Design review of a minibinder against a Bacillales nucleotide kinase

This site on a Bacillales nucleotide kinase poses a mixed chemical problem. An exposed β-strand edge offers backbone hydrogen bonds, a shallow hydrophobic surface lies between that strand and a neighbouring helix, and charged side chains border both. A binder has to pair with the strand, cover the nonpolar surface and accommodate the charges in a single pose.

Target sequence: MKKLIMMNGTMGVGKSTVSEQLTKQLKPSIYLDGDWCWKMNPWVFSEENKRMVLGNITYLLNAYLANSCFDYIIFCWVMHQEQIIEEILNRLHGDYELHKMTLMCREEVLRAHILHDVKKESVRSIQ

Starting binder, 73 residues: LPPLRYTRARRLPTDDPSLIRVELTFADGSRFDIVPPRDPRTVVIGFERNYGRATEIVRHFIEDPEFGDRLAQ

Backbone model:
Amino acid sequence: MKKLIMMNGTMGVGKSTVSEQLTKQLKPSIYLDGDWCWKMNPWVFSEENKRMVLGNITYLLNAYLANSCFDYIIFCWVMHQEQIIEEILNRLHGDYELHKMTLMCREEVLRAHILHDVKKESVRSIQ
Amino acid sequence: LPPLRYTRARRLPTDDPSLIRVELTFADGSRFDIVPPRDPRTVVIGFERNYGRATEIVRHFIEDPEFGDRLAQ
């Protein structure tokens, strides 16, 4: 069974450094940095470009999942919203084991009080 | 897979009893704050610049299906 590793995290935490080291250690593997799909000049953050980039990322990930050469697919990108993660996953095909990793600076974890996806109104209804 | 050689694993207090946070301490004094995977499988790792050890921890979660459960105990 192939493994898809989604490496998320705050800008500057060293997410790409960890992802590249992981790629060297896991064999056979392939690595995609989502920022490679944004290498355009000028840089234009439009709805059309966001759709194009999402489409290109999912095309590449599906190609890697379909290729028998790889057991590990490592995807590194800043994914601030769960919606973006879900949009990618909903477009992927084939059998794989998902590993979602979020890298943060230690202070952010201590302050953030990591929560499940339960909404605040659900907390009141649980009472 | 070489063993992960932390010297201390301490469960951190949380406001949410369904949330598990673990602090790993290593012999060099470095510390990692970890939220082991839940459904869906999401792992949070808080650290400061120790990229080699962060990679080692990530690899343990990927390659050892029981690692998260052991930390949660």

All structures and outcomes here are computed, and none has been measured in a binding experiment.

In the starting design, the binder's fourth strand runs along target residues Lys100 to Met104. Its helix lies across target Val18, Leu22 and Met101, and its second and third strands face target Arg106. Each trial makes one or more replacements in the template, meaning the best binder so far, and is compared with it.

Trial 1. Ile62Leu leaves predicted binding about the same. At this position in the binder's helix, either residue lies against target Ile5, Leu22 and His99 and makes a backbone hydrogen bond to target Lys3. Leucine also reaches target Met101, while binder Val58 loses target Met7. The patch seems to accept either isomer, and the template keeps Ile62.

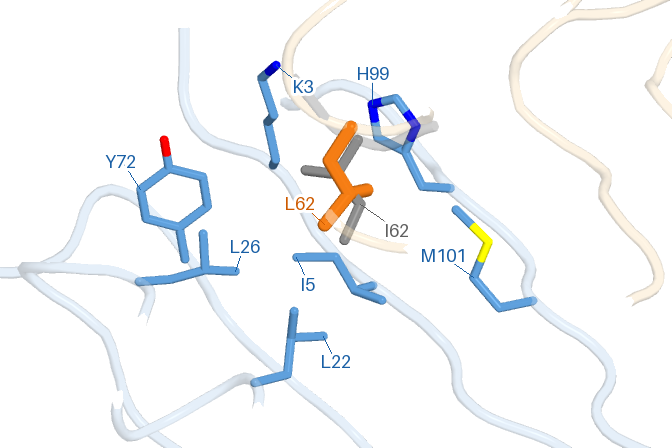
Ile62Leu near target Ile5, Leu22, His99 and Met101, with the old side chain gray, the new one orange and target residues blue. Dashes in these pictures mark polar contacts in a single prediction; the description keeps to bonds found in a majority of the models.

Trial 2. Asp33Thr with Glu63Ser outperforms the template in silico. On the third strand, threonine trades aspartate's salt bridge with target Arg106 for a hydrogen bond and stays against target Val109. Its hydroxyl and methyl plausibly suit this half-polar spot. In the helix, Glu63 gives up target Leu26 and Tyr72, and serine only grazes target Lys3. Binder Leu19 and Arg21 also gain target His113. The credit cannot be divided, and both replacements enter the template.

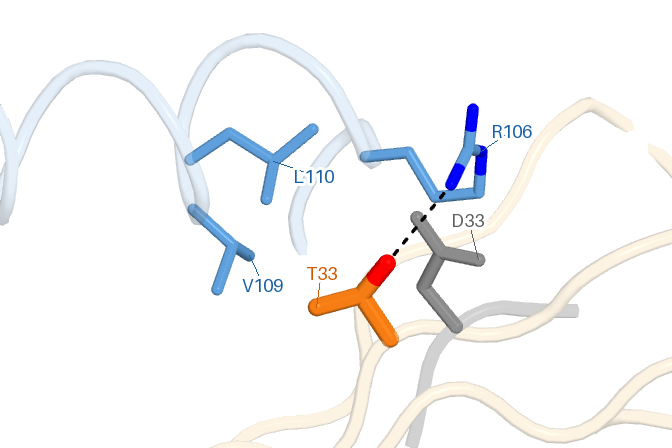
Asp33Thr beside target Arg106, Val109 and Leu110.

Trial 3. Phe61Thr is predicted to impair binding severely. This helix phenylalanine only brushes target His99 and Met101, yet the variant cannot be placed reliably on the target. So little contact does not explain the loss. The ring may support the binder's own fold, and threonine is also a poor helix former. Phe61 stays.

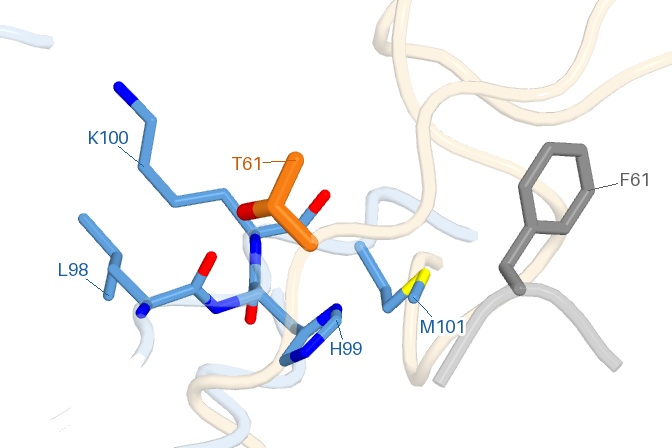
Phe61Thr near target His99 and Met101, with the variant laid onto the earlier design's pose.

Trial 4. Val43Thr makes no appreciable difference in silico. Both residues pair the fourth strand with the backbone of target Lys100 and Thr102, and both touch target Met101. Binder Thr42 gains hydrogen bonds to the same strand. Threonine has valine's β-branched shape, which probably lets the position tolerate a hydroxyl. The template is unchanged.

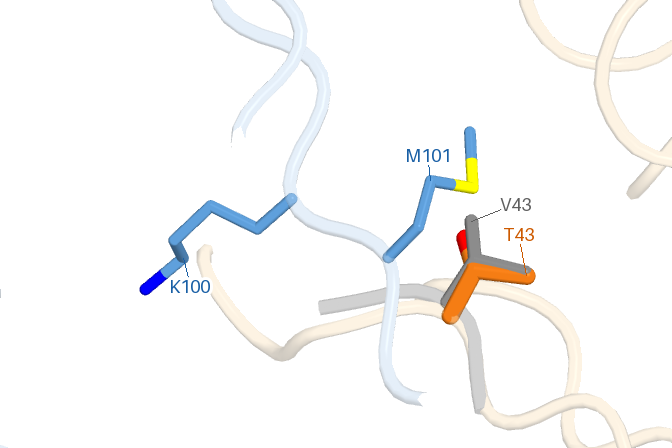
Val43Thr beside target Lys100 and Met101.

Trial 5. Phe47Ala with Phe61Leu underperforms in silico by a wide margin. At the end of the fourth strand, alanine keeps the backbone hydrogen bond to target Met104 but loses the ring's contacts with target Val13 and Leu103. Leu61 remains as peripheral as Phe61, and binder Glu23 loses its salt bridge to target Arg106. The uncovered hydrophobic patch is a likely cause, though position 61 may contribute. Neither replacement is kept.

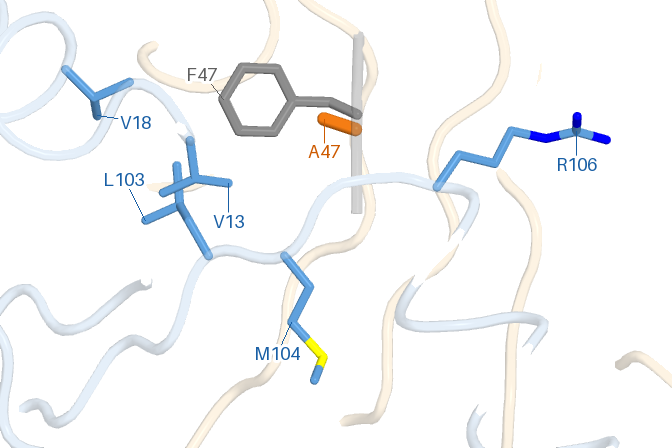
Phe47Ala near target Val13, Leu103 and Met104.

Trial 6. Arg21Phe is predicted to boost binding. The loop arginine touches target Leu110 and His113 and hydrogen-bonds to the histidine, whereas phenylalanine rests against target Val109 and His113. A neutral ring may suit this partly nonpolar helix face better than a positive charge near target Arg106. Binder Pro13, Arg41 and Phe47 also gain backbone hydrogen bonds, to target His113, Lys100 and Arg106 respectively. Phe21 joins the template.

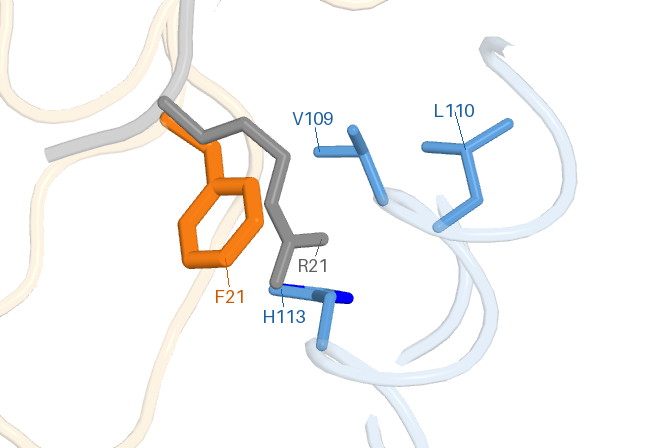
Arg21Phe against target Val109, Leu110 and His113.

Trial 7. With Arg41Ile, predicted binding diminishes. In the loop leading into the fourth strand, arginine forms a salt bridge with target Glu97 and a backbone hydrogen bond with target Lys100. Isoleucine loses both and merely skims target Leu98 and Lys100. The long, charged side chain appears to secure this end of the strand pairing, so Arg41 is retained.

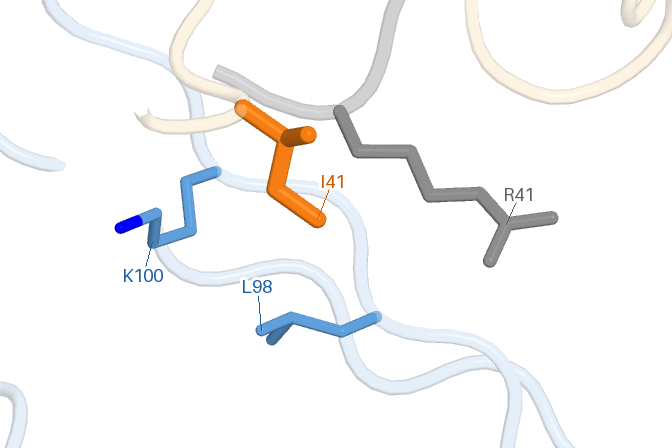
Arg41Ile near target Leu98 and Lys100, with the old binder laid onto the new pose.

Trial 8. Gly46Glu underperforms the template in silico. The fourth-strand glycine sits close to target Met104, Cys105, Arg106 and Val109 with little direct contact. Glutamate meets Met104 and forms a salt bridge with Arg106, but binder Pro13, Leu19 and Phe21 lose contacts with the target helix beyond. A side chain here may disturb the binder's seating by more than the charge pair repays. The template keeps its glycine.

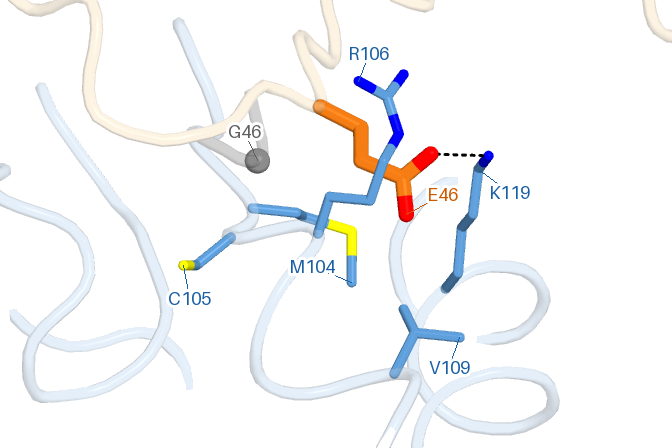
Gly46Glu among target Met104, Cys105, Arg106 and Val109.

Trial 9. For Gly46Ala, the prediction is sharply impaired binding. The added methyl touches target Met104 and Val109, while binder Thr33, Phe47 and Ile62 lose target Arg106, Val13 and Leu22 respectively. Since the larger glutamate costs less, bulk alone is not the explanation. The position may need glycine's close approach or backbone freedom, with glutamate's salt bridge offering partial compensation. Gly46 again stays.

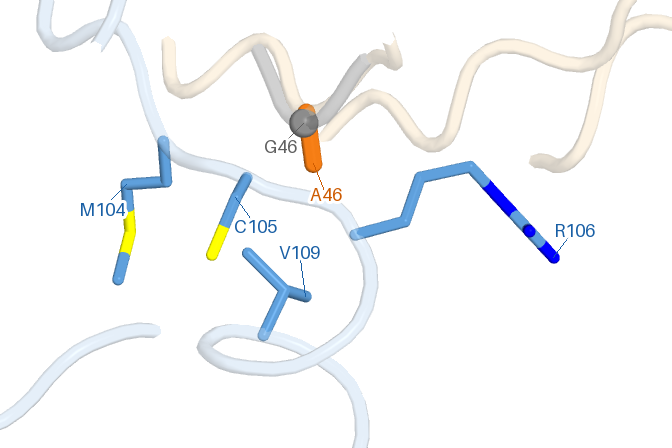
Gly46Ala beside target Met104 and Val109.

Trial 10. Val43Asn with Val44Tyr is predicted to diminish binding greatly. Asn43 keeps the backbone pairing and the contact with target Met101, and Tyr44 touches target Thr102 and Met104 as valine does. Only the backbone bond from binder Arg41 to target Lys100 disappears, so the contacts explain little. Losing adjacent β-branched residues may weaken the strand, which would fit the tolerance of Thr43. Both valines remain.

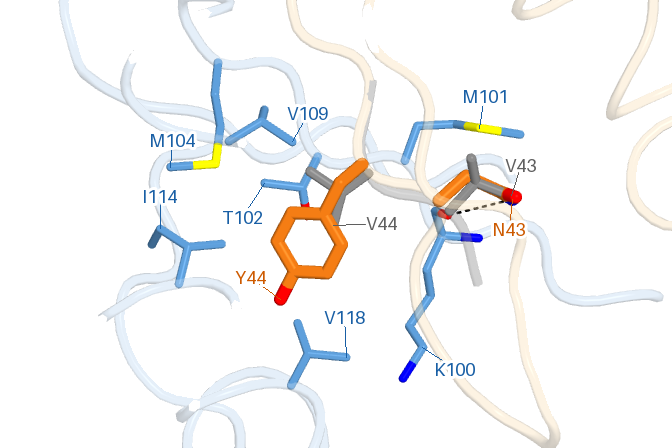
Val43Asn and Val44Tyr along target Lys100, Met101, Thr102 and Met104.

Trial 11. The pair Tyr51Leu and Ile62Phe underperforms in silico. Both lie in the binder's helix. Leu51 meets target Gly14, Thr17 and Val18, just as tyrosine does, and Phe62 keeps isoleucine's partners while adding target Leu26. Leucine may cover its patch less fully, or the new ring may fit awkwardly, but the contacts identify no cause. The pair is dropped.

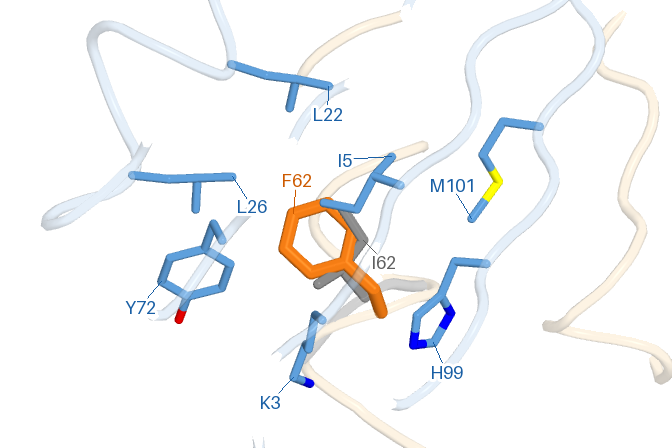
Ile62Phe near target Ile5, Leu22, Leu26 and His99.

Trial 12. Thr33Phe with Phe47Gly is predicted to impair binding heavily. Phe33 spreads over target Arg106, Val109 and Leu110 but cannot make threonine's hydrogen bond. Gly47 leaves target Val13 and Leu103 uncovered and loses the backbone bond to Arg106, while binder Glu23 loses its salt bridge. The damage resembles trial 5, which suggests position 47 without isolating it. The template stands.

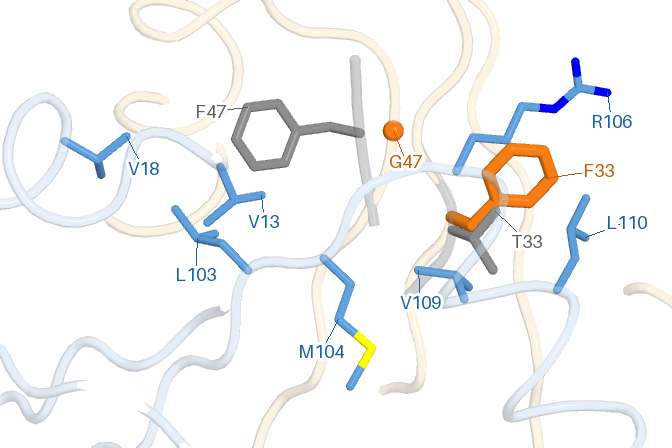
Phe47Gly and Thr33Phe with target Val13, Leu103, Arg106, Val109 and Leu110.

Trial 13. Phe32Val lowers predicted binding. Either third-strand residue has only a glancing contact with target Arg106. Elsewhere, binder Glu48 gains a salt bridge to that arginine and binder Arg41 loses its backbone bond to target Lys100. An indirect effect seems likely, perhaps through poorer packing inside the binder. Phe32 is kept.

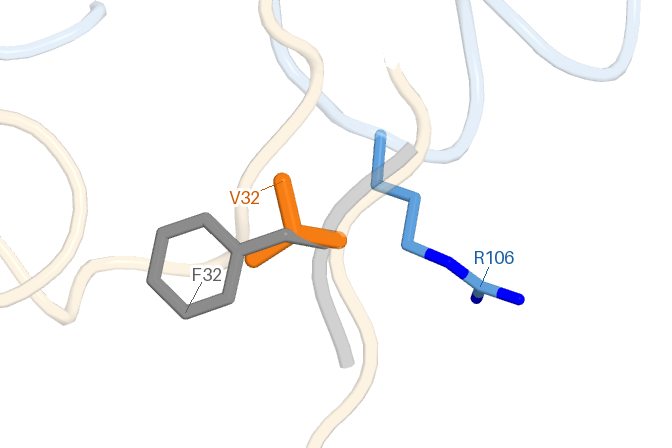
Phe32Val near target Arg106.

Trial 14. Val58Phe underperforms in silico. From the middle of the helix, valine contacts target Met7, Leu22 and Met101. The ring reaches target Val18 and Leu103 but leaves Leu22, as do binder Arg59 and Ile62. The extra bulk probably pushes the helix away from that leucine, even though the surface is hydrophobic. Val58 stays in the template.

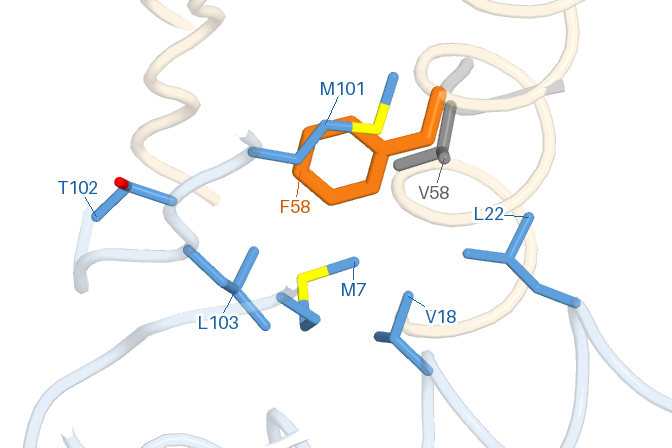
Val58Phe among target Met7, Val18, Leu22, Met101 and Leu103.

Trial 15. Together, Ile62Val and Ser63Asp are predicted to impair binding. The shorter Val62 keeps target Ile5 and His99 and gains target Tyr72, but no longer reaches target Leu22. Asp63 adds a salt bridge to target Lys3 and a hydrogen bond to Tyr72, while binder Arg59 loses its hydrogen bond to target Gln25. Exposed polar pairs may not make up for lost hydrophobic contact, although either replacement could be responsible. Neither carries forward.

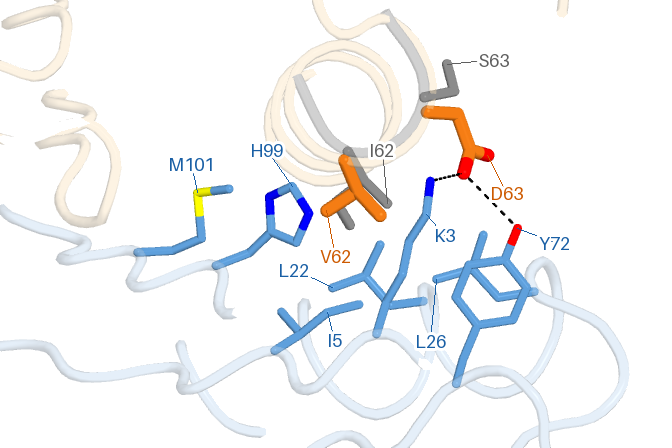
Ile62Val and Ser63Asp near target Lys3, Ile5, Leu22, Tyr72 and His99.

Trial 16. Phe47Gly alone underperforms the template drastically in silico. The backbone hydrogen bonds to target Met104 and Arg106 survive, but the side-chain contacts with target Val13 and Leu103 vanish. Binder Arg31 and Thr33 also lose Arg106, and binder Ile62 loses target Leu22. Removing the ring is thus enough for a large loss, consistent with trials 5 and 12, and it probably anchors the whole pose. Phe47 remains.

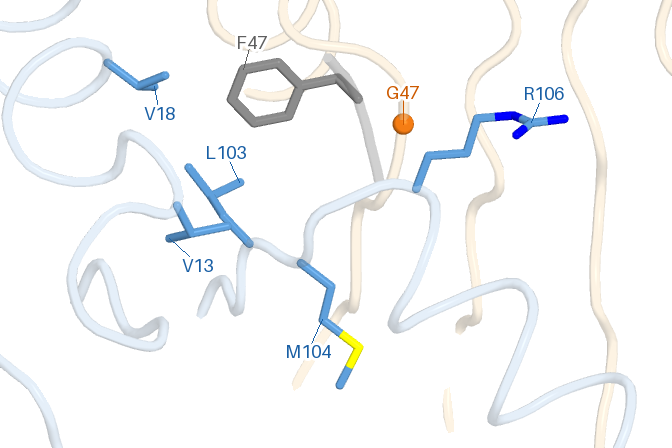
Phe47Gly near target Val13, Leu103, Met104 and Arg106.

Trial 17. Phe32Arg with Arg41Tyr is predicted to diminish binding steeply. Arg32 makes no lasting contact with the target. Tyr41, like isoleucine before it, gives up the salt bridge to target Glu97 and the backbone bond to target Lys100. Binder Glu23 also loses its pairing with target Arg106. Each position has already proved sensitive to a single replacement, so both may contribute. The template keeps Phe32 and Arg41.

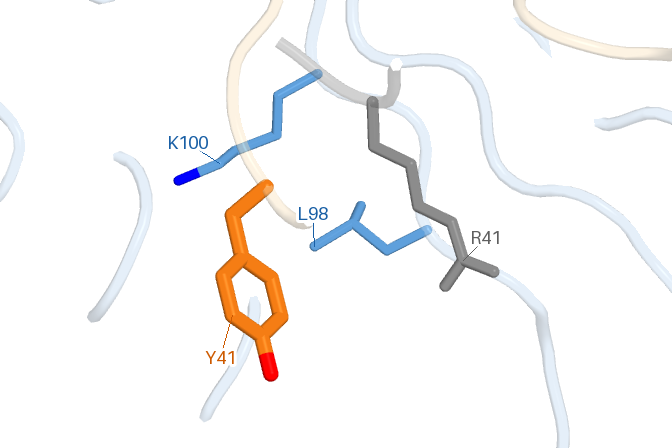
Arg41Tyr near target Leu98 and Lys100, with the old binder laid onto the new pose.

Trial 18. Pro37Ser is predicted to improve binding. This loop position, between the third and fourth strands, does not consistently touch the target as either residue. The only new contact is between binder Arg41 and target Leu98. Removing proline's constraint may let the loop settle closer, but the contacts leave the gain largely unexplained. Ser37 is adopted.

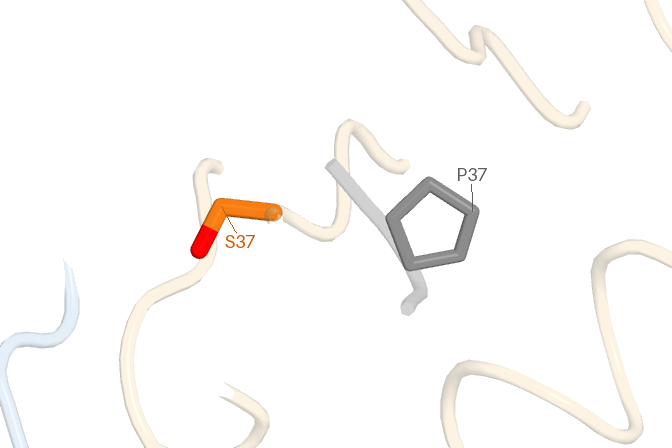
Pro37Ser, with the old binder laid onto the new pose and no target residue close enough to draw.

The best design overall carries Arg21Phe, Asp33Thr, Pro37Ser and Glu63Ser. It far outperforms the starting binder in silico, and its interface is predicted with confidence.

Final binder: LPPLRYTRARRLPTDDPSLIFVELTFADGSRFTIVPSRDPRTVVIGFERNYGRATEIVRHFISDPEFGDRLAQ

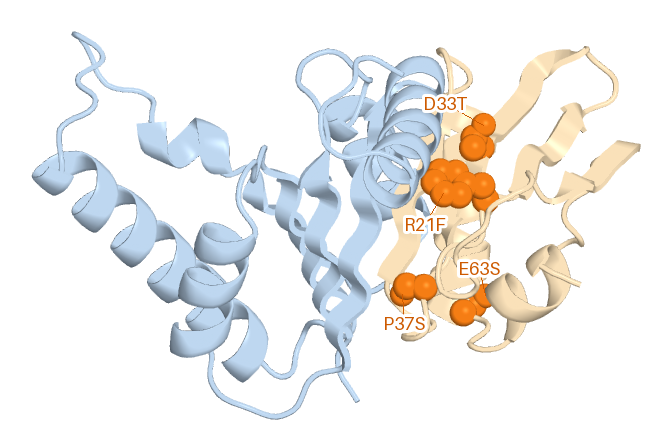
The whole final complex, with the target pale blue, the binder pale orange and side chains that differ from the start as orange spheres.

The predictions favor a binder that pairs its strand with target Lys100, Thr102 and Met104 and holds both ends of that pairing. At one end, binder position 41 is best as an arginine reaching target Glu97. At the other, position 47 needs a large hydrophobic side chain, here phenylalanine, over target Val13 and Leu103. Between them, the models favor glycine at 46 and a β-branched strand, with valine or threonine at 43.

On the binder's helix, the preference is for aliphatic residues that keep contact with target Leu22: valine at 58, and isoleucine or leucine at 62. Facing target Arg106, Val109 and His113, the favored set is binder Glu23 for the salt bridge, Phe21 as a neutral ring, and Thr33, whose benefit is seen only together with Ser63. Serine is preferred to proline in the loop at 37.

The predictions argue against shrinking binder Phe47, adding a side chain at 46, putting a ring at 58 or removing the charge at 41. They also favor keeping binder Phe32 and Phe61, despite their slight contact with the target. A new salt bridge is not enough by itself, since the variants that gain one while losing other contacts all underperform in silico.